# Fitting a minibinder to an endonuclease

This site poses a problem of mixed chemistry: its β-strands display aromatic and aliphatic side chains among charged ones, so a binder must cover greasy patches without stranding charges. The target is a DNA/RNA non-specific endonuclease from Corynebacterium, possibly a single domain of it. All structures and binding changes here come from computational modelling, not measurement.

Target sequence: MSRGYYYTDADGNVTHVDANVNREEGSALNYDLREPAPNTTYRVDNVVYKTDSESRTELAVIEDISHEIKGGRHQGIQGSVGREADLTIDGKKVLDFDGGHINAAMSGGIREEINYTPQNVDVNQSRKGMENYYALEQKWKELSPNNKVDVVIRNIYEEDVQKSTGVNSNVPTKYIVQYDVNGKDPVEVVMNNVGQ

Starting minibinder, 90 residues: MSTAAERARRLARALRDAEENNLNPNAASQIEQFLAFDAIREQFPDREIRTIRFLGVVELDGEELYALDVDGVQYVLTPDGERVDVEAAQ

The predicted pose of the binder on its target:
Amino acid sequence: MSRGYYYTDADGNVTHVDANVNREEGSALNYDLREPAPNTTYRVDNVVYKTDSESRTELAVIEDISHEIKGGRHQGIQGSVGREADLTIDGKKVLDFDGGHINAAMSGGIREEINYTPQNVDVNQSRKGMENYYALEQKWKELSPNNKVDVVIRNIYEEDVQKSTGVNSNVPTKYIVQYDVNGKDPVEVVMNNVGQ
Amino acid sequence: MSTAAERARRLARALRDAEENNLNPNAASQIEQFLAFDAIREQFPDREIRTIRFLGVVELDGEELYALDVDGVQYVLTPDGERVDVEAAQ
Repeated sequence: MSRGYYYTDADGNVTHVDANVNREEGSALNYDLREPAPNTTYRVDNVVYKTDSESRTELAVIEDISHEIKGGRHQGIQGSVGREADLTIDGKKVLDFDGGHINAAMSGGIREEINYTPQNVDVNQSRKGMENYYALEQKWKELSPNNKVDVVIRNIYEEDVQKSTGVNSNVPTKYIVQYDVNGKDPVEVVMNNVGQ
Repeated sequence: MSTAAERARRLARALRDAEENNLNPNAASQIEQFLAFDAIREQFPDREIRTIRFLGVVELDGEELYALDVDGVQYVLTPDGERVDVEAAQ
């Protein structure tokens, strides 16, 4: 199985990749998705990702959140994404991050770096009364068997906020998540990723 | 499940408010580009394709056509994505 179809501009620079993913246990996935190119758009099944000039995932568009496609996790990539993002000041961890899936593993999310993002633990983990990324993923999972849930996630990398908080450039400062259910009544949620 | 065009329309509807709220206005166009790519690949059903290079838009008789290089061989497509054989002039 080829790694995908490549689309280039006139100079031969790849701009879009229709990527193939091997989802079988123990199989090599797709290295193009582990080290994605900058300013490149990737399609992986029902998800389109766009990278920015620093090869950070800036946009993910998920058509019809899956309840049937089996996702996965790469423990090493996920762990590195979280640990490298953690912020320690004077020997104390002041911001704690997980390697979060952009498209959840339970919704068919792939286990390559393009689908991981350093998410504040308050964004990624269950927090009573908080409409965070975890809560949205649970809502989408519950809706998905009987509904079409379309989602757009924007990872925002505000340089001035990164500098003032001290997080590295790979840490989104916020997430802007939009979704609708059956093409109706769109919802937008904005999540601060670098605050408490 | 649904056709590629139906998927694109649903995503465009989901993203309409994003454009009004200064979110990424190109999200719907990203889906539409892959749908166009699907239509292009359908014009080469008997070939193993790996790379498609977009050479540009050419104008012929007032119609804009797409010039492509498909694994080293050049083609011209109509706006509907249908192949036009232009090699015979050479």

The starting binder docks through helix 2 and strand 1. Mutations are always in the binder, and each mutant is compared with the parent, the best design so far.

## Mutant 1

Problem: Are R to W at position 10 and L to H at position 23 worth pursuing?

Solution: No, predicted binding is worse, so the parent stays. Neither R10 in helix 1 nor L23 in a loop holds a steady target contact. The mutant has no reliable pose, and contacts leave the loss unexplained.

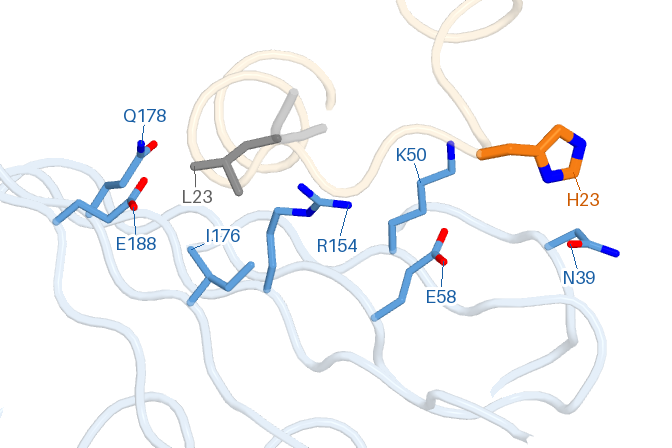
L to H at position 23 near target K50 and R154, with the old side chain gray, the new one orange and target residues blue. The close-ups each come from a single predicted structure, whose polar contacts are dashed; the text follows the consensus of the predictions, so the two can differ.

## Mutant 2

Problem: After I to M at position 52 and F to M at position 54, does binding go down?

Solution: Yes, the prediction falls sharply. Both parent residues lie in strand 1, pair with the target's backbone and rest against its Y7. Flexible methionines may support that pairing poorly, though the mutant's placement is uncertain.

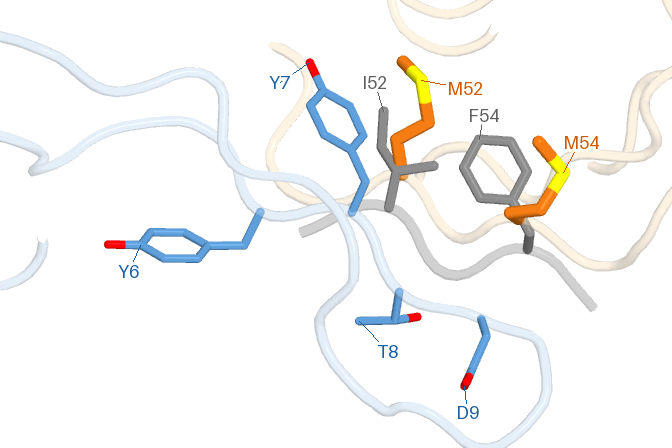
Methionines at positions 52 and 54, with target Y6, Y7 and T8.

## Mutant 3

Problem: Should I expect L to Y at position 15 and R to Y at position 41 to change binding?

Solution: Yes, much for the worse in the model, with no dependable pose. L15 in helix 1 has no lasting target contact, but R41 in helix 2 hydrogen-bonds to target Y7 and forms a salt bridge with target D18. Losing that charge may contribute.

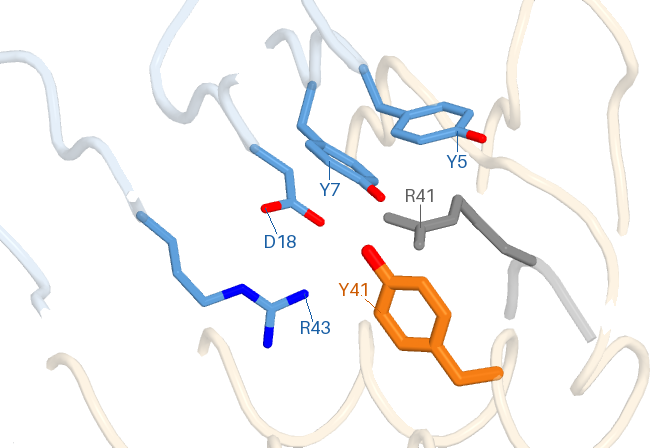
R to Y at position 41, with target Y5, Y7, D18 and R43.

## Mutant 4

Problem: With R to L at position 10 and L to Y at position 23, would binding suffer?

Solution: Yes, it is predicted to suffer badly. Neither position steadily engages the target in the parent, and the mutant cannot be placed reliably, so contacts offer no reason.

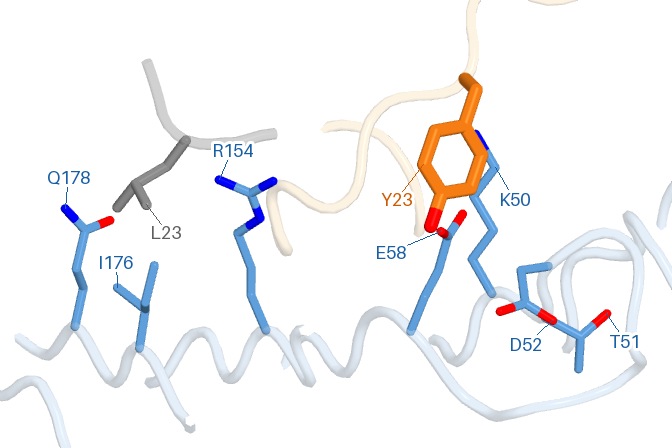
L to Y at position 23, with target K50, E58 and R154.

## Mutant 5

Problem: Are R to F at position 10 and I to E at position 31 favourable or unfavourable?

Solution: Strongly unfavourable, as computed. The parent's I31, in helix 2, leans on target V61, while R10 has no steady partner. A carboxylate probably suits that greasy spot poorly, but no clear pose confirms it.

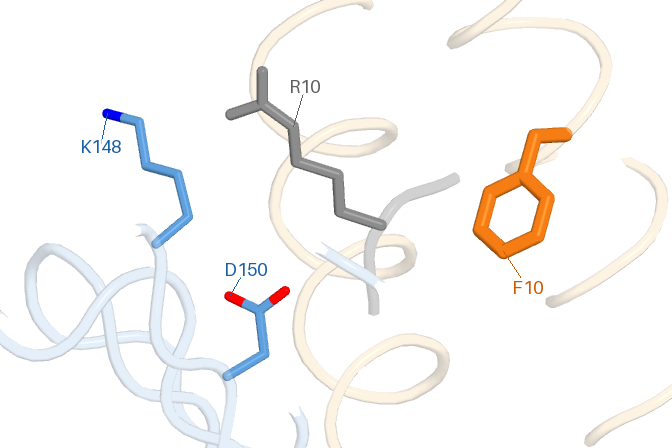
R to F at position 10, with target K148 and D150.

## Mutant 6

Problem: Is the mutant with A to V at position 14 and F to Y at position 54 worth pursuing?

Solution: No, modelled binding weakens and the pose is uncertain. A14 in helix 1 makes no steady contact, whereas F54 lies against target Y7. The added hydroxyl or the helix-unfriendly, β-branched valine could be responsible.

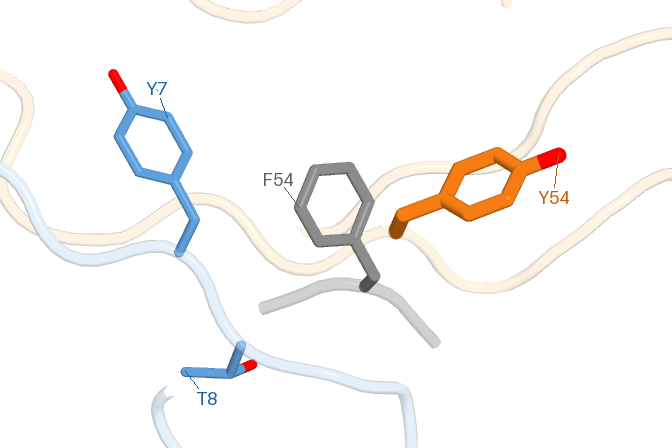
F to Y at position 54, with target Y7 and T8.

## Mutant 7

Problem: Does binding drop after R to A at position 10 and A to I at position 27?

Solution: Yes, it is expected to drop. A27 in helix 2 only grazes target V61, and R10 has no firm contact. Isoleucine might crowd the spot, though without a trustworthy pose this is a guess.

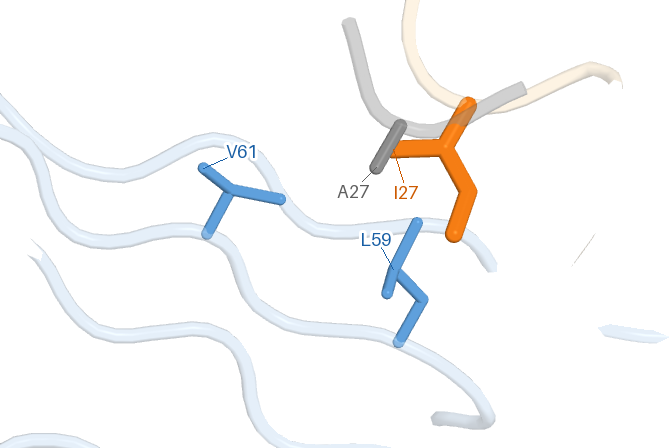
A to I at position 27, with target L59 and V61.

## Mutant 8

Problem: Will N to Q at position 24 and R to N at position 50 leave binding intact?

Solution: No, the prediction worsens, and docking is ambiguous. Of these loop residues, only R50 steadily engages the target, through a backbone hydrogen bond to its Y6. Asparagine could keep that bond, so the cause is unclear.

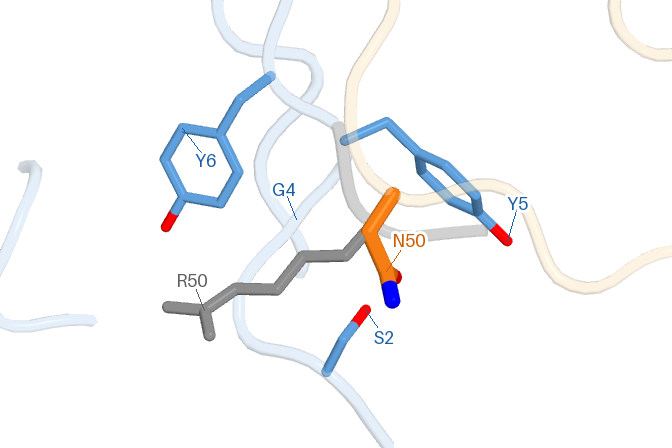
R to N at position 50, with target Y5 and Y6.

## Mutant 9

Problem: If F to E at position 34 and R to Q at position 50 were made, would binding suffer?

Solution: Yes, heavily, in the model, which finds no convincing pose. F34 in helix 2 covers a broad patch including target H16, V17, D18 and R43, while R50 contributes a backbone bond. Replacing the ring with an acid near target D18 plausibly costs packing and adds repulsion.

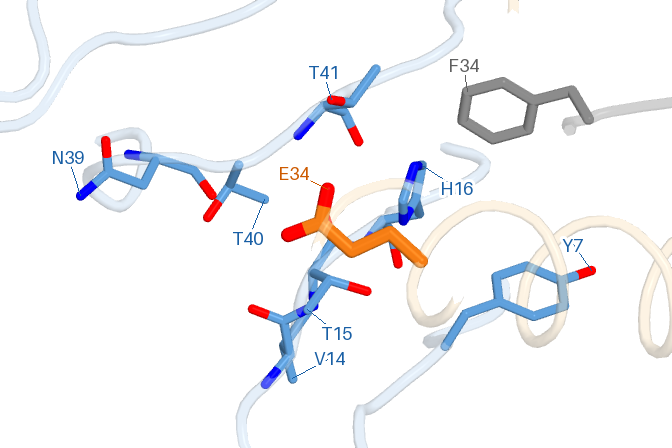
F to E at position 34, with target Y7, H16 and T41.

## Mutant 10

Problem: State whether R to K at position 50 with I to T at position 52 is favourable.

Solution: It is predicted to be unfavourable. Both parent residues bond to the backbone of target Y6, and I52 also nestles against target Y7. Threonine offers that ring less hydrophobic surface, a possible cause, although the mutant's pose is unresolved.

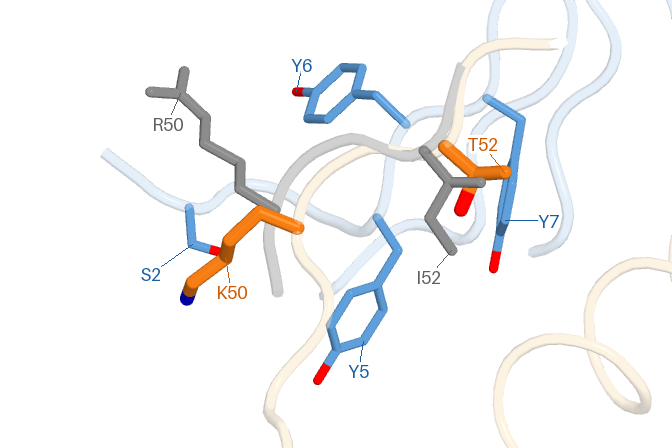
R to K at position 50 and I to T at position 52, with target Y6 and Y7.

## Mutant 11

Problem: Are A to F at position 14 and T to Q at position 51 worth pursuing?

Solution: Yes, predicted binding improves, and this mutant becomes the parent. Where A14 had no steady contact, F14 reaches target D150, V151, V152 and D180. Loop residue 51 only brushes the target before and after, so the ring's added packing is the likelier cause, though it is not tested alone.

The pose also shifts. Binder R10 gains a salt bridge with target E63, while binder R41 loses its bridge to target D18.

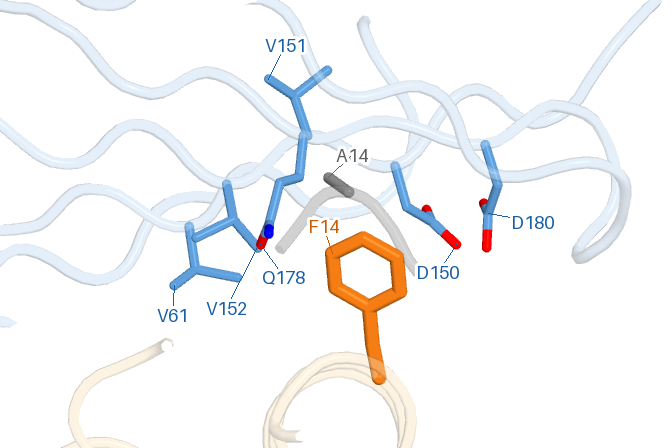
A to F at position 14, with target D150, V152 and D180.

## Mutant 12

Problem: After Q to R at position 33 and F to M at position 34, does binding go down?

Solution: Yes, computed binding falls, and the parent stays. Both helix 2 residues leave target H16 as the binder adopts a different pose. R33 pairs with target D180, and M34 meets target R154 and Q178, apparently a poor trade for the ring's broad coverage.

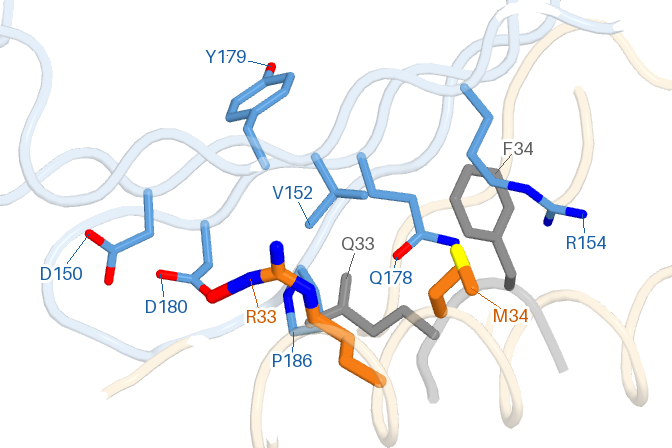
Q to R at position 33 and F to M at position 34, with target R154, Q178 and D180.

## Mutant 13

Problem: Should I expect D to I at position 17 and E to R at position 20 to change binding?

Solution: Yes, greatly for the better in the prediction, and both mutations carry forward. Neither helix 1 acid had a steady partner. Now I17 packs against target V61, E63 and D150, and R20 forms salt bridges with target D150 and D180. The pose shifts, and binder R13 pairs with target E63.

Trading two acids for a hydrophobe and a cation probably suits this acid-rimmed valine patch, though their separate effects are unknown.

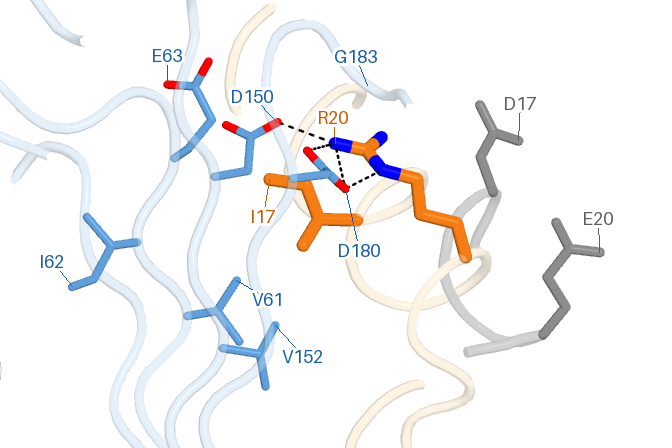
D to I at position 17 and E to R at position 20, with target V61, E63, D150 and D180.

## Mutant 14

Problem: On this parent, would Q to R at position 33 and F to M at position 34 hurt binding?

Solution: Yes, modelled binding suffers greatly. Again the binder docks differently, abandoning both residues' contacts with target H16 and sending R33 to target D180 and M34 to target R154 and Q178. The remodelled helix 1 evidently cannot compensate.

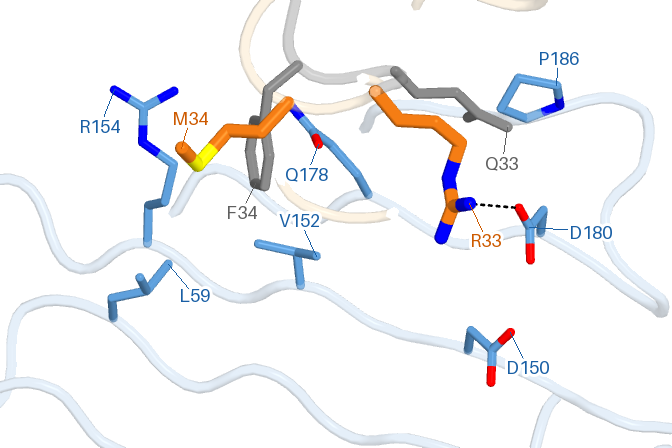
Q to R at position 33 and F to M at position 34, with target R154, Q178 and D180.

## Mutant 15

Problem: Are F to M at position 34 and D to Q at position 38 favourable or unfavourable?

Solution: Very unfavourable, by prediction. M34 keeps target H16 and R43 and adds T41, but loses V17 and D18. In the same helix, Q38 replaces repulsion from target D18 with a hydrogen bond, yet gives up the salt bridge to target R43. Either loss could matter.

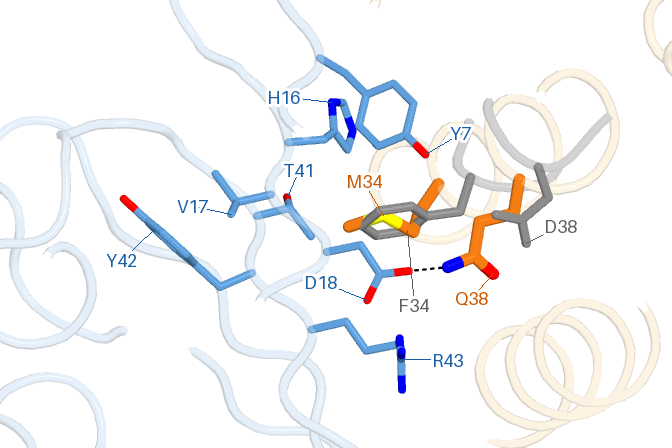
F to M at position 34 and D to Q at position 38, with target H16, D18 and R43.

## What this target wants

The best design is mutant 13, with a confidently modelled interface and predicted binding far better than the start. It carries A to F at position 14, D to I at position 17, E to R at position 20 and T to Q at position 51.

Final sequence: MSTAAERARRLARFLRIAERNNLNPNAASQIEQFLAFDAIREQFPDREIRQIRFLGVVELDGEELYALDVDGVQYVLTPDGERVDVEAAQ

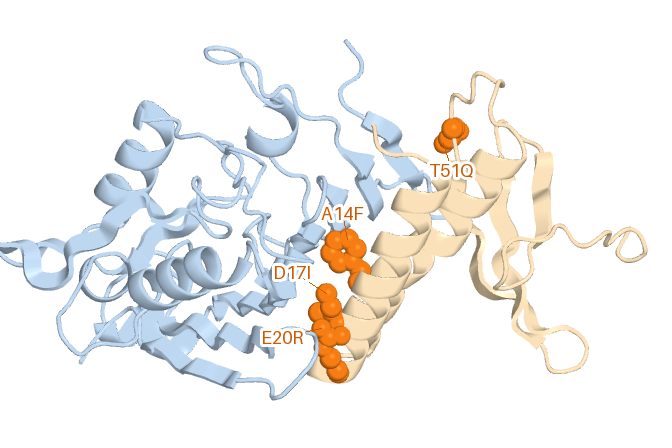
The final complex, with the target pale blue, the binder pale orange and side chains that differ from the start as orange spheres.

On helix 1, the predictions favor hydrophobes ringed by cations. Binder F14, now shifted onto target V47, V48 and V61, sits beside I17, while binder R10 and R13 pair with target E63 and binder R20 with target D150 and D180.

On helix 2, they favor keeping aromatic F34 and F37 against target H16, hydrophobic I31 against target V48, acidic D38 opposite target R43, and R41 beside target Y7. In strand 1, they favor I52 and F54, whose backbones pair with target T8.

The predictions discourage acids facing the target's acidic patch, replacing the ring at position 34, and making the strand's hydrophobes more polar or flexible. Since all mutations came in pairs, these preferences for individual positions remain inferences.